# Designing a nanobody against a Corynebacterium HIT family protein

The target is a histidine triad (HIT) family protein from Corynebacterium. The site consists mostly of loops, with parts of helices and strands, and mixes hydrophobic, polar and charged side chains.

Target sequence: MSSVFTKIIAGDLPGRFVYRDEDVVAFLTIEPLAYGHVLVVPVAEVDKWTDLDPSTWAKLNELAQRVGKAITDVFATPRAGYVIAGFDVPHTHIHVFPAAKMSDYVFSQAMSMDATDPAQMDAAAEKLRQALGTDENGLVK

Starting binder, a 115-residue nanobody: QLQLVESGGGLVQAGGSMRLSCAASRNLIYYAMGWHRQAPGKQRELVAKITVDGTDYADSVKGRFTISRDNTKNTVYLQMNSLKVEDTAVYYCAAKSYTSFKTYWGQGTQVTVSS

Structure prediction before any mutation:
């Protein structure tokens, strides 16, 4: 059975992509710690990051670094957070998000979907696409 | 906030069947859904879980209980067959966000199985 992330990648569920290619994607999470909170995800559905093929792991982290740089360029934040947890979705994903202090890492305090503003979610995605050089679907221009 | 409302509980004879429903205030597609129960004097325990990846059950209910969801109605069900007195508990619907780890709980519905 396909993971929720595989369904988003396949277009079966909606996603605000900021980057995508054959191997790795990046899209906004729906319950963010802050606007600009991105999930960086391999197309390959592998549960634990420690089991990823080394070349996929390298591509995944190259993208995560680029996303982190884009976040600090675009949002008024001194750092980008980087977290792999993986307890609830058996598909490797890296959380990359605006962070200014340790309390920004409290995932239980993330905005619920009802608390997010769709216009600000759309604006955050567009700012990141511009920084990453991608179109509205996350493809390199 | 996501709100969850359970219904369908009540009194049932041992060996009988009952279906619980959990109505949600919004689309459940981004949540792992589950049923938990708490018997008198016991800790709350997971009974059944449904995600986009599949279903899982506590050993004590495997083969008797079935969790399902209807995303068009924002509803999760627990079909309970071959009920036993030890299934007597308050049953709670739970939703866990795939990405924030926040858990939302319903207020519970009582199931009483009489011999």
């Amino acid at each position: 059975m396909s993971s929720v992330f595989t369904k988003i990648i396949a277009g079966d569920l909606p996603g605000r992509f900021v980057y995508r290619d054959e191997d790795v994607v990046a899209f906004l999470t729906i319950e963010p710690l802050a606007y600009g909170h991105v999930l960086v995800v391999p197309v390959a559905e592998v549960d634990k990051w420690t089991d990823l093929d080394p070349s996929t792991w390298a591509k995944l982290n190259e993208l995560a670094q680029r996303v982190g740089k884009a976040i600090t360029d675009v949002f008024a934040t001194p750092r980008a957070g980087y977290v792999i947890a993986g307890f609830d979705v058996p598909h490797t994903h890296i959380h990359v998000f605006p962070a200014a202090k340790m309390s920004d890492y409290v995932f239980s305090q993330a905005m619920s979907m009802d608390a997010t503003d769709p216009a600000q979610m759309d604006a955050a995605a567009e700012k990141l696409r511009q920084a990453l050089g991608t179109d509205e679907n996350g493809l390199v221009k | 906030q996501l709100q969850l409302v359970e219904s369908g509980g009540g009194l049932v004879q041992a060996g009988g069947s009952m279906r619980l429903s959990c109505a949600a205030s919004r689309n459940l597609i981004y949540y792992a859904m589950g049923w938990h129960r708490q018997a008198p004097g016991k800790q709350r325990e997971l009974v059944a879980k449904i995600t986009v990846d599949g279903t899982d059950y506590a050993d004590s209910v495997k083969g008797r209980f079935t969790i399902s969801r209807d995303n068009t109605k924002n509803t999760v069900y627990l079909q309970m067959n071959s009920l036993k007195v030890e299934d007597t508990a308050v049953y709670y619907c739970a939703a866990k966000s795939y990405t924030s780890f926040k858990t939302y709980w319903g207020q519970g519905t009582q199931v009483t199985v009489s011999s």

Binding has not been measured, so every structure and outcome here is a computed prediction. Numbering is sequential along each chain, with no antibody scheme, and residues belong to the binder unless marked as the target's. Each step mutates the running best, initially the starting binder.

## 1. p.Thr51Arg

In which direction is p.Thr51Arg predicted to shift affinity?

Upward: affinity likely rises, and the mutation is kept. Neither threonine nor arginine at this CDR2 position touches the target steadily, so direct contacts do not explain the gain. Among the shifts elsewhere, Tyr31 gains packing against target Met113, and Tyr98 trades target Val89 for target Phe5.

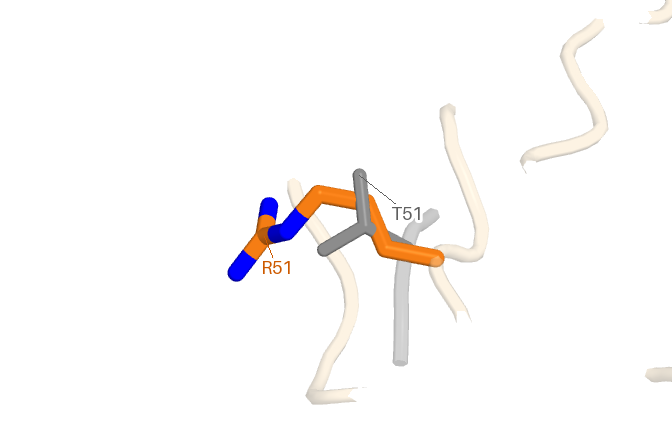
Close-up of p.Thr51Arg, with the old side chain gray and the new one orange; target residues, otherwise blue, are too distant to be drawn. The close-ups each come from a single predicted structure, whose polar contacts are dashed; the description keeps to bonds found in a majority of the models.

## 2. p.Val52Glu/p.Asp53Ser

Can the p.Val52Glu/p.Asp53Ser variant out-bind the running best in the model?

Yes, it can, and both CDR2 mutations carry forward. Val52 rests against target Val4 and Lys7, while Asp53 only grazes the surface. Glu52 lies against target Ser3, Val4, Val89 and Pro90 and hydrogen-bonds to that Val4's backbone. Ser53 bonds to the backbone of target Phe87 and Asp88, and Arg51 now reaches target Asp88. These backbone bonds plausibly anchor the loop, though neither mutation can be credited alone.

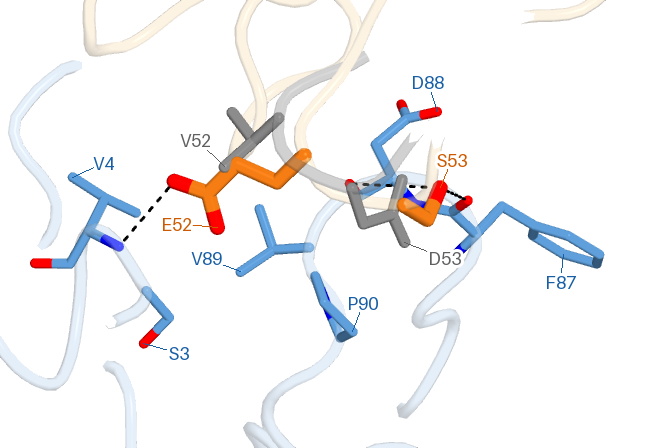
p.Val52Glu/p.Asp53Ser with target Ser3, Val4 and Phe87 through Pro90, the old binder laid onto the new pose.

## 3. p.Ala32Lys

Does p.Ala32Lys enhance predicted binding?

No, it greatly reduces it and is discarded. In CDR1, Ala32 only brushes target Asp88. Lysine forms a salt bridge with that aspartate, but Arg51 loses its own bridge and packing there. The two positive side chains probably compete for one partner.

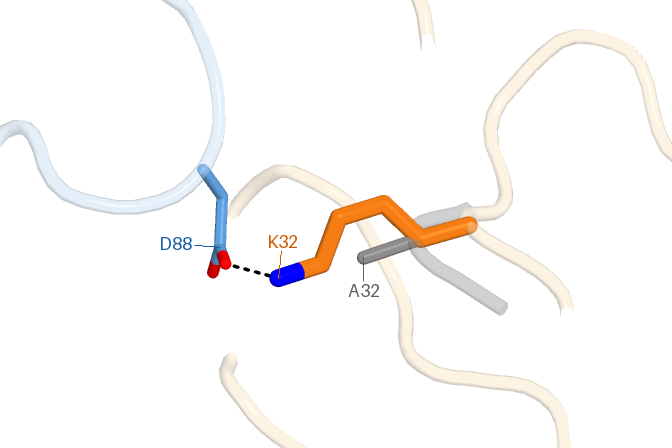
p.Ala32Lys beside target Asp88.

## 4. p.Tyr98Phe

Which way should p.Tyr98Phe move computed affinity?

Downward: affinity likely drops sharply, so tyrosine stays. Both rings at this CDR3 position contact target Asp88 and Val89, and phenylalanine adds target Val4. However, Arg51 again lets go of target Asp88. The hydroxyl may help organize this polar region, although no hydrogen bond from it to the target is seen.

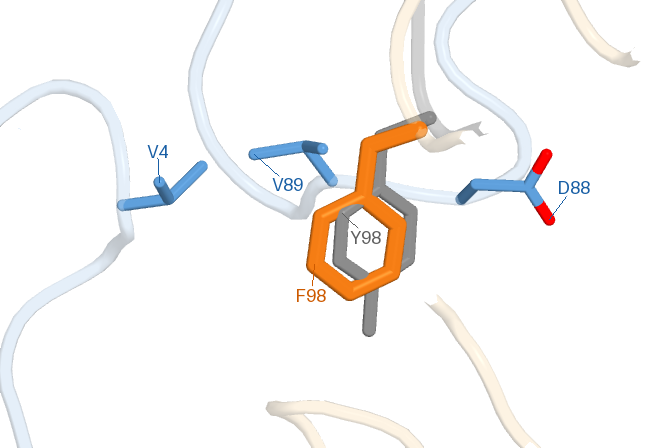
p.Tyr98Phe with target Val4, Asp88 and Val89.

## 5. p.Lys102Ser

Is p.Lys102Ser expected to out-bind the running best?

No, it falls short and is set aside. Lys102 in CDR3 lies against target Ser112. Serine instead hydrogen-bonds to the backbone of target Ser108, while Thr99 loses contact with target Leu39. The new bond apparently cannot replace lysine's reach or charge.

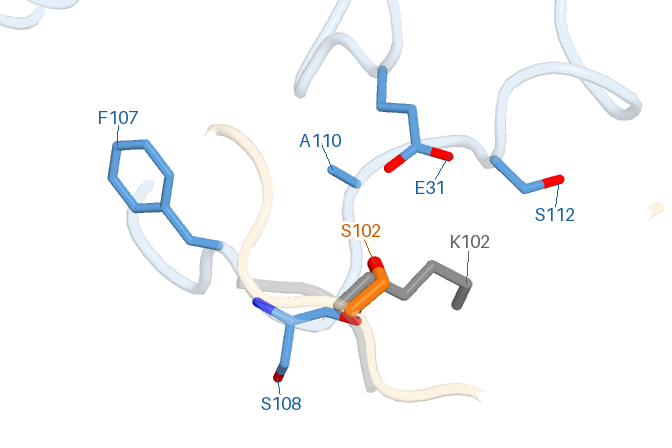
p.Lys102Ser with target Glu31, Phe107, Ser108, Ala110 and Ser112.

## 6. p.Ser53Arg/p.Phe101Arg

Does p.Ser53Arg/p.Phe101Arg strengthen modelled binding?

No, it weakens it severely, and neither mutation is kept. Ser53 bonds to the backbone of target Phe87 and Asp88, and Phe101 in CDR3 sits against target Ala85 and Phe107. The variant cannot be placed reliably, so its contacts are unknown. Bulk at 53 or charge on a hydrophobic patch at 101 could be responsible.

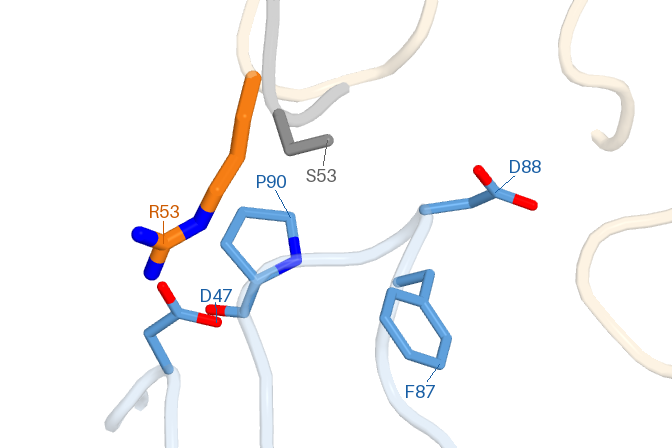
p.Ser53Arg with target Asp47, Phe87, Asp88 and Pro90, the variant laid onto the earlier design's pose.

## 7. p.Ser97Gly

In which direction does p.Ser97Gly shift predicted affinity?

Upward: affinity likely rises, and this variant becomes the running best. Ser97 in CDR3 hydrogen-bonds to target Glu31, which glycine hardly reaches. In exchange, Thr99 gains packing against target His95, and Lys102 bonds to the backbone of target Ala110. Glycine's backbone freedom may let its neighbors settle more closely.

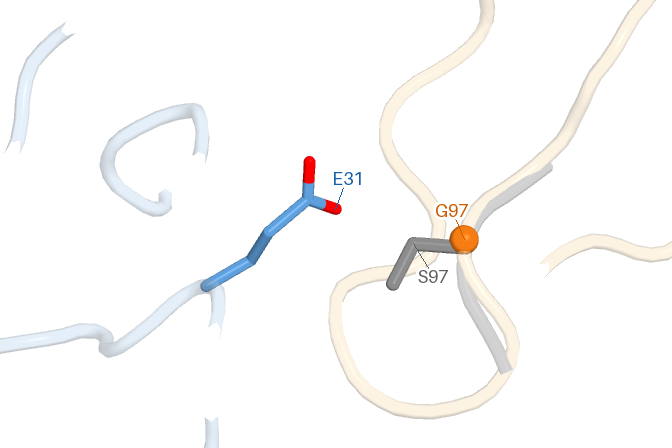
p.Ser97Gly beside target Glu31.

## 8. p.Tyr104Asn

Can p.Tyr104Asn beat the running best in predicted binding?

No, it falls far short and is dropped. Tyr104 in CDR3 hydrogen-bonds to target Glu31 and leans on target Ser112. With asparagine, the model finds no dependable arrangement of the complex. An amide can form hydrogen bonds, but this one is probably too short to serve both partners.

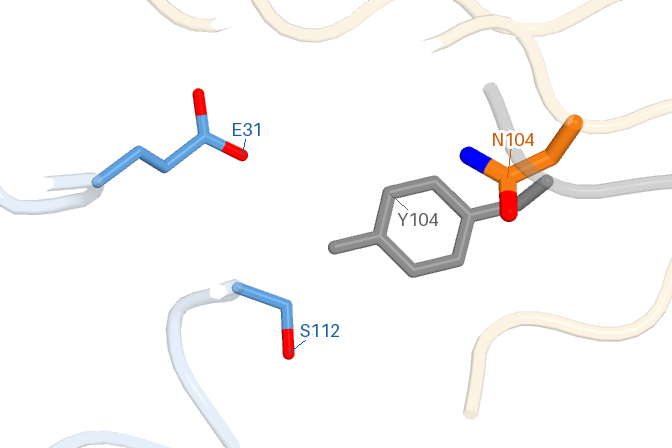
p.Tyr104Asn with target Glu31 and Ser112.

## 9. p.Glu52Ser

Is p.Glu52Ser predicted to enhance binding?

No, it is predicted to reduce binding greatly, so glutamate stays. Glu52 spans target Ser3, Val4, Val89 and Pro90, whereas serine merely skims target Met1. Arg51 also loses target Asp88, and Ser53 its bond to target Phe87. This suggests that glutamate's length and polar tip help seat all of CDR2.

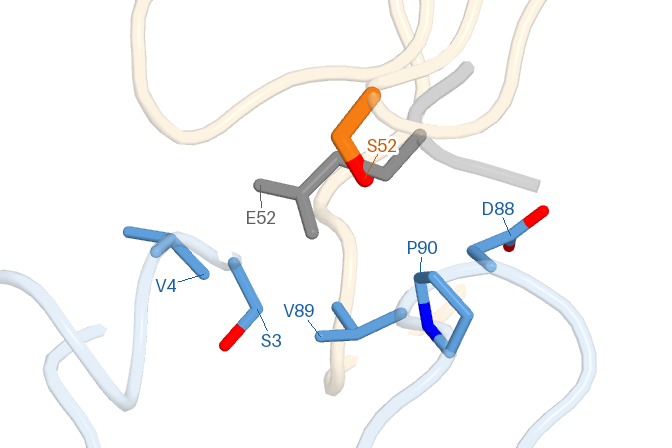
p.Glu52Ser with target Ser3, Val4, Asp88, Val89 and Pro90.

## 10. p.Ser100Tyr

Which way is p.Ser100Tyr expected to shift affinity?

Downward: affinity likely drops steeply, and the mutation is rejected. Ser100 in CDR3 nestles against target Glu31 and hydrogen-bonds to it. The variant's placement is too uncertain to read, but a large ring plausibly overfills the space.

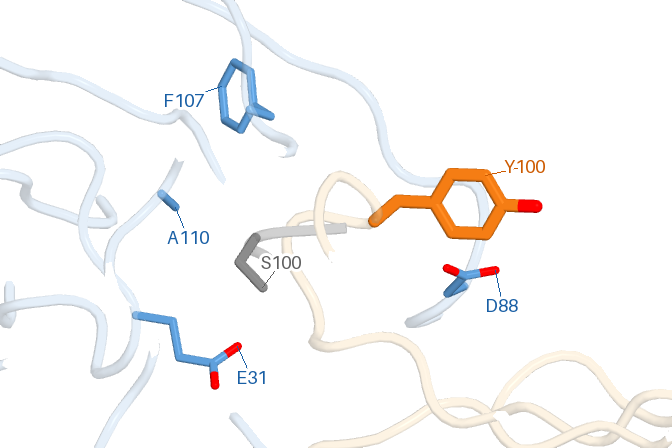
p.Ser100Tyr with target Glu31, Asp88, Phe107 and Ala110, the variant laid onto the earlier design's pose.

## 11. p.Ser53Asn/p.Ser100Met

Can p.Ser53Asn/p.Ser100Met out-bind the running best in the prediction?

No, it trails by a wide margin, and both serines remain. Ser53 bonds to target Phe87 and Asp88, and Ser100 to target Glu31. The variant yields no trustworthy complex. Both replacements are larger, and methionine lacks a hydroxyl to offer the glutamate, but their effects cannot be separated.

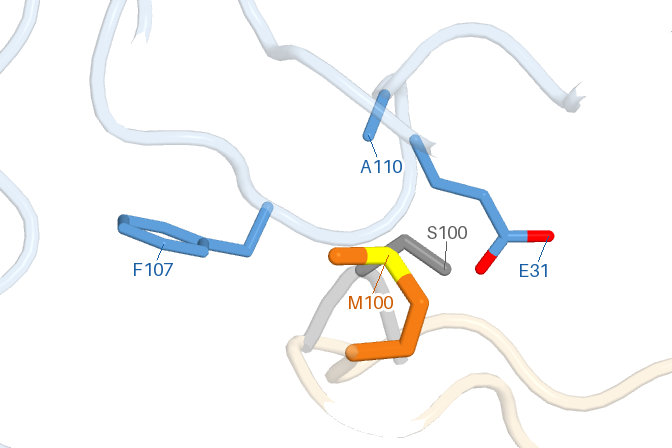
p.Ser100Met with target Glu31, Phe107 and Ala110.

## 12. p.Phe101Leu

Does p.Phe101Leu enhance computed binding?

No, it reduces it, so phenylalanine is retained. Both side chains touch target Phe107, but with leucine Ser53 loses a hydrogen bond to the backbone of target Asp88. An aromatic ring may fit the target's ring better than a smaller, branched group does.

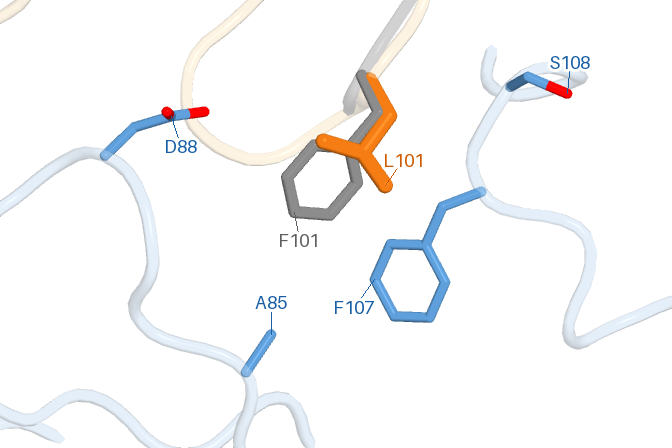
p.Phe101Leu with target Ala85, Asp88, Phe107 and Ser108.

## 13. p.Ile29Val

In which direction is p.Ile29Val predicted to move affinity?

Neither: affinity is likely about the same, and the running best stands. Either residue at this CDR1 position rests against target Leu13, so isoleucine's extra carbon seems to add little.

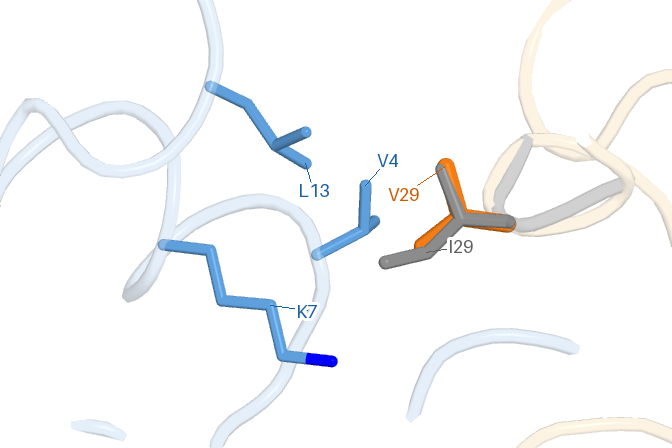
p.Ile29Val with target Val4, Lys7 and Leu13.

## 14. p.Ser53Tyr

Is p.Ser53Tyr predicted to out-bind the running best?

No, it falls far behind and is discarded. Tyrosine keeps the bond to target Phe87 and adds packing against target Pro90, but gives up serine's contacts with target Asp88. Arg51's salt bridge disappears too, as does Glu52's contact with target Val89. The ring likely pushes CDR2 out of position.

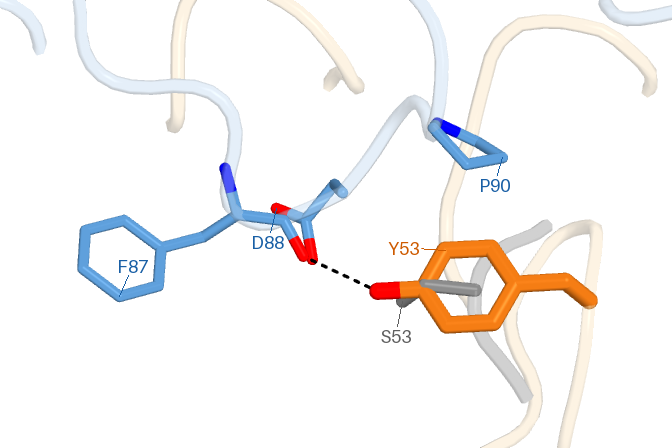
p.Ser53Tyr with target Phe87, Asp88 and Pro90.

## 15. p.Glu52Ile/p.Lys102Arg

Does p.Glu52Ile/p.Lys102Arg improve modelled binding?

No, it reduces it sharply, and neither mutation carries forward. Ile52 touches target Val4 and Lys7, as the original valine does, and loses glutamate's hydrogen bonds and its reach to target Val89 and Pro90. Arg102 keeps lysine's bonds to the backbone of target Ser108 and Ala110 but leaves target Ser112. Position 52 looks more disturbed, though this pair alone cannot establish the cause.

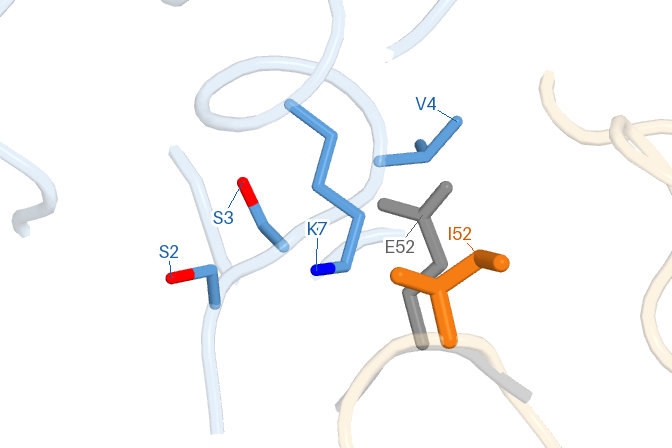
p.Glu52Ile with target Ser2, Ser3, Val4 and Lys7, the old binder laid onto the new pose.

## 16. p.Tyr104Ser

Which way does p.Tyr104Ser shift expected affinity?

Downward: affinity likely drops a long way, so tyrosine stays. Tyrosine reaches target Glu31 and Ser112, while serine makes no lasting contact. Tyr31 also loses its bond to target Glu31, and Arg51 its salt bridge. As with asparagine, polarity without length appears insufficient.

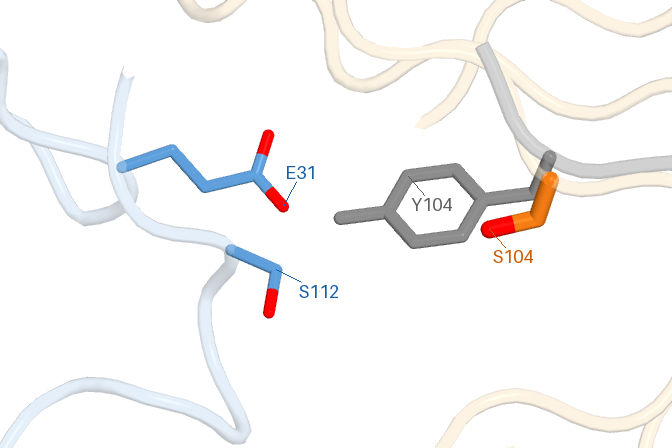
p.Tyr104Ser with target Glu31 and Ser112.

## 17. p.Lys102Arg

Can p.Lys102Arg alone out-bind the running best in the model?

No, it roughly ties, and lysine is kept. Arginine preserves the contact with target Ser112 and the bond to target Ala110, though not the one to target Ser108. Either long, positive side chain seems adequate, which points to p.Glu52Ile as the main cost in step 15.

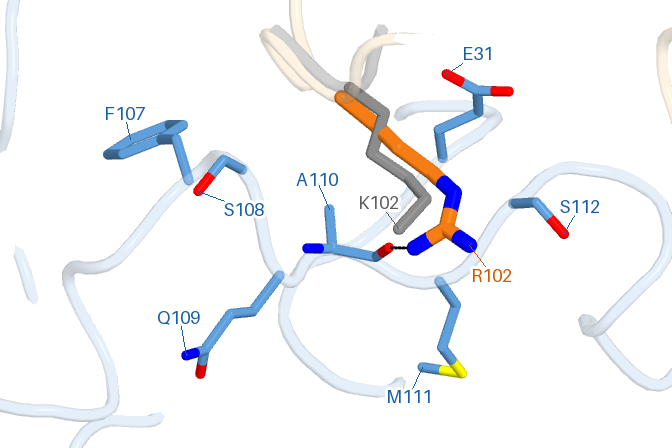
p.Lys102Arg with target Glu31 and Phe107 through Ser112.

## The resulting design

The overall best is p.Thr51Arg/p.Val52Glu/p.Asp53Ser/p.Ser97Gly. It is predicted to bind far better than the starting nanobody, and its interface is modelled with confidence.

Final sequence: QLQLVESGGGLVQAGGSMRLSCAASRNLIYYAMGWHRQAPGKQRELVAKIRESGTDYADSVKGRFTISRDNTKNTVYLQMNSLKVEDTAVYYCAAKGYTSFKTYWGQGTQVTVSS

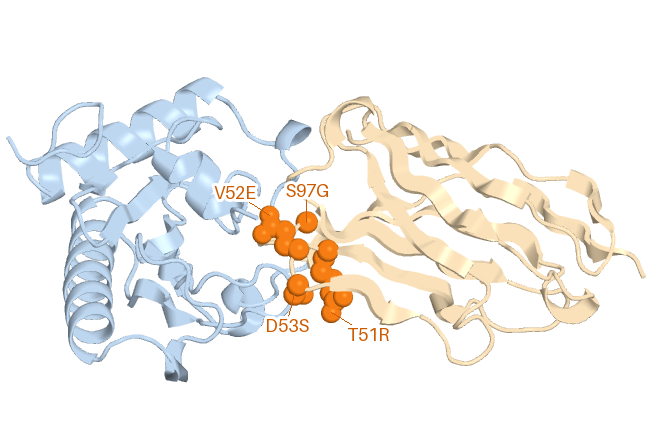
The whole final complex, with the target pale blue, the binder pale orange and the side chains that differ from the start as orange spheres.

## What this target wants from a binder

In CDR2, the predictions favor a grip on the loop around target Asp88. Arg51 supplies a salt bridge, the long, polar Glu52 spans from that loop to target Val4, and the small Ser53 bonds to the loop's backbone.

In CDR3, they favor flexible glycine at 97, tyrosine at 98, an aromatic ring at 101 against target Phe107, and lysine or arginine at 102. Target Glu31 takes hydrogen bonds from the small Ser100, the long Tyr104 and CDR1's Tyr31. Position 29 accepts isoleucine or valine. Arg26, Tyr30 and Thr99 also make contacts but, like Tyr31, are untested.

The predictions disfavor bulk at 53 or 100, short or hydrophobic residues at 52, short ones at 102 or 104, leucine at 101 and loss of the hydroxyl at 98. They also argue against lysine at 32, whose new salt bridge comes at the expense of an existing one.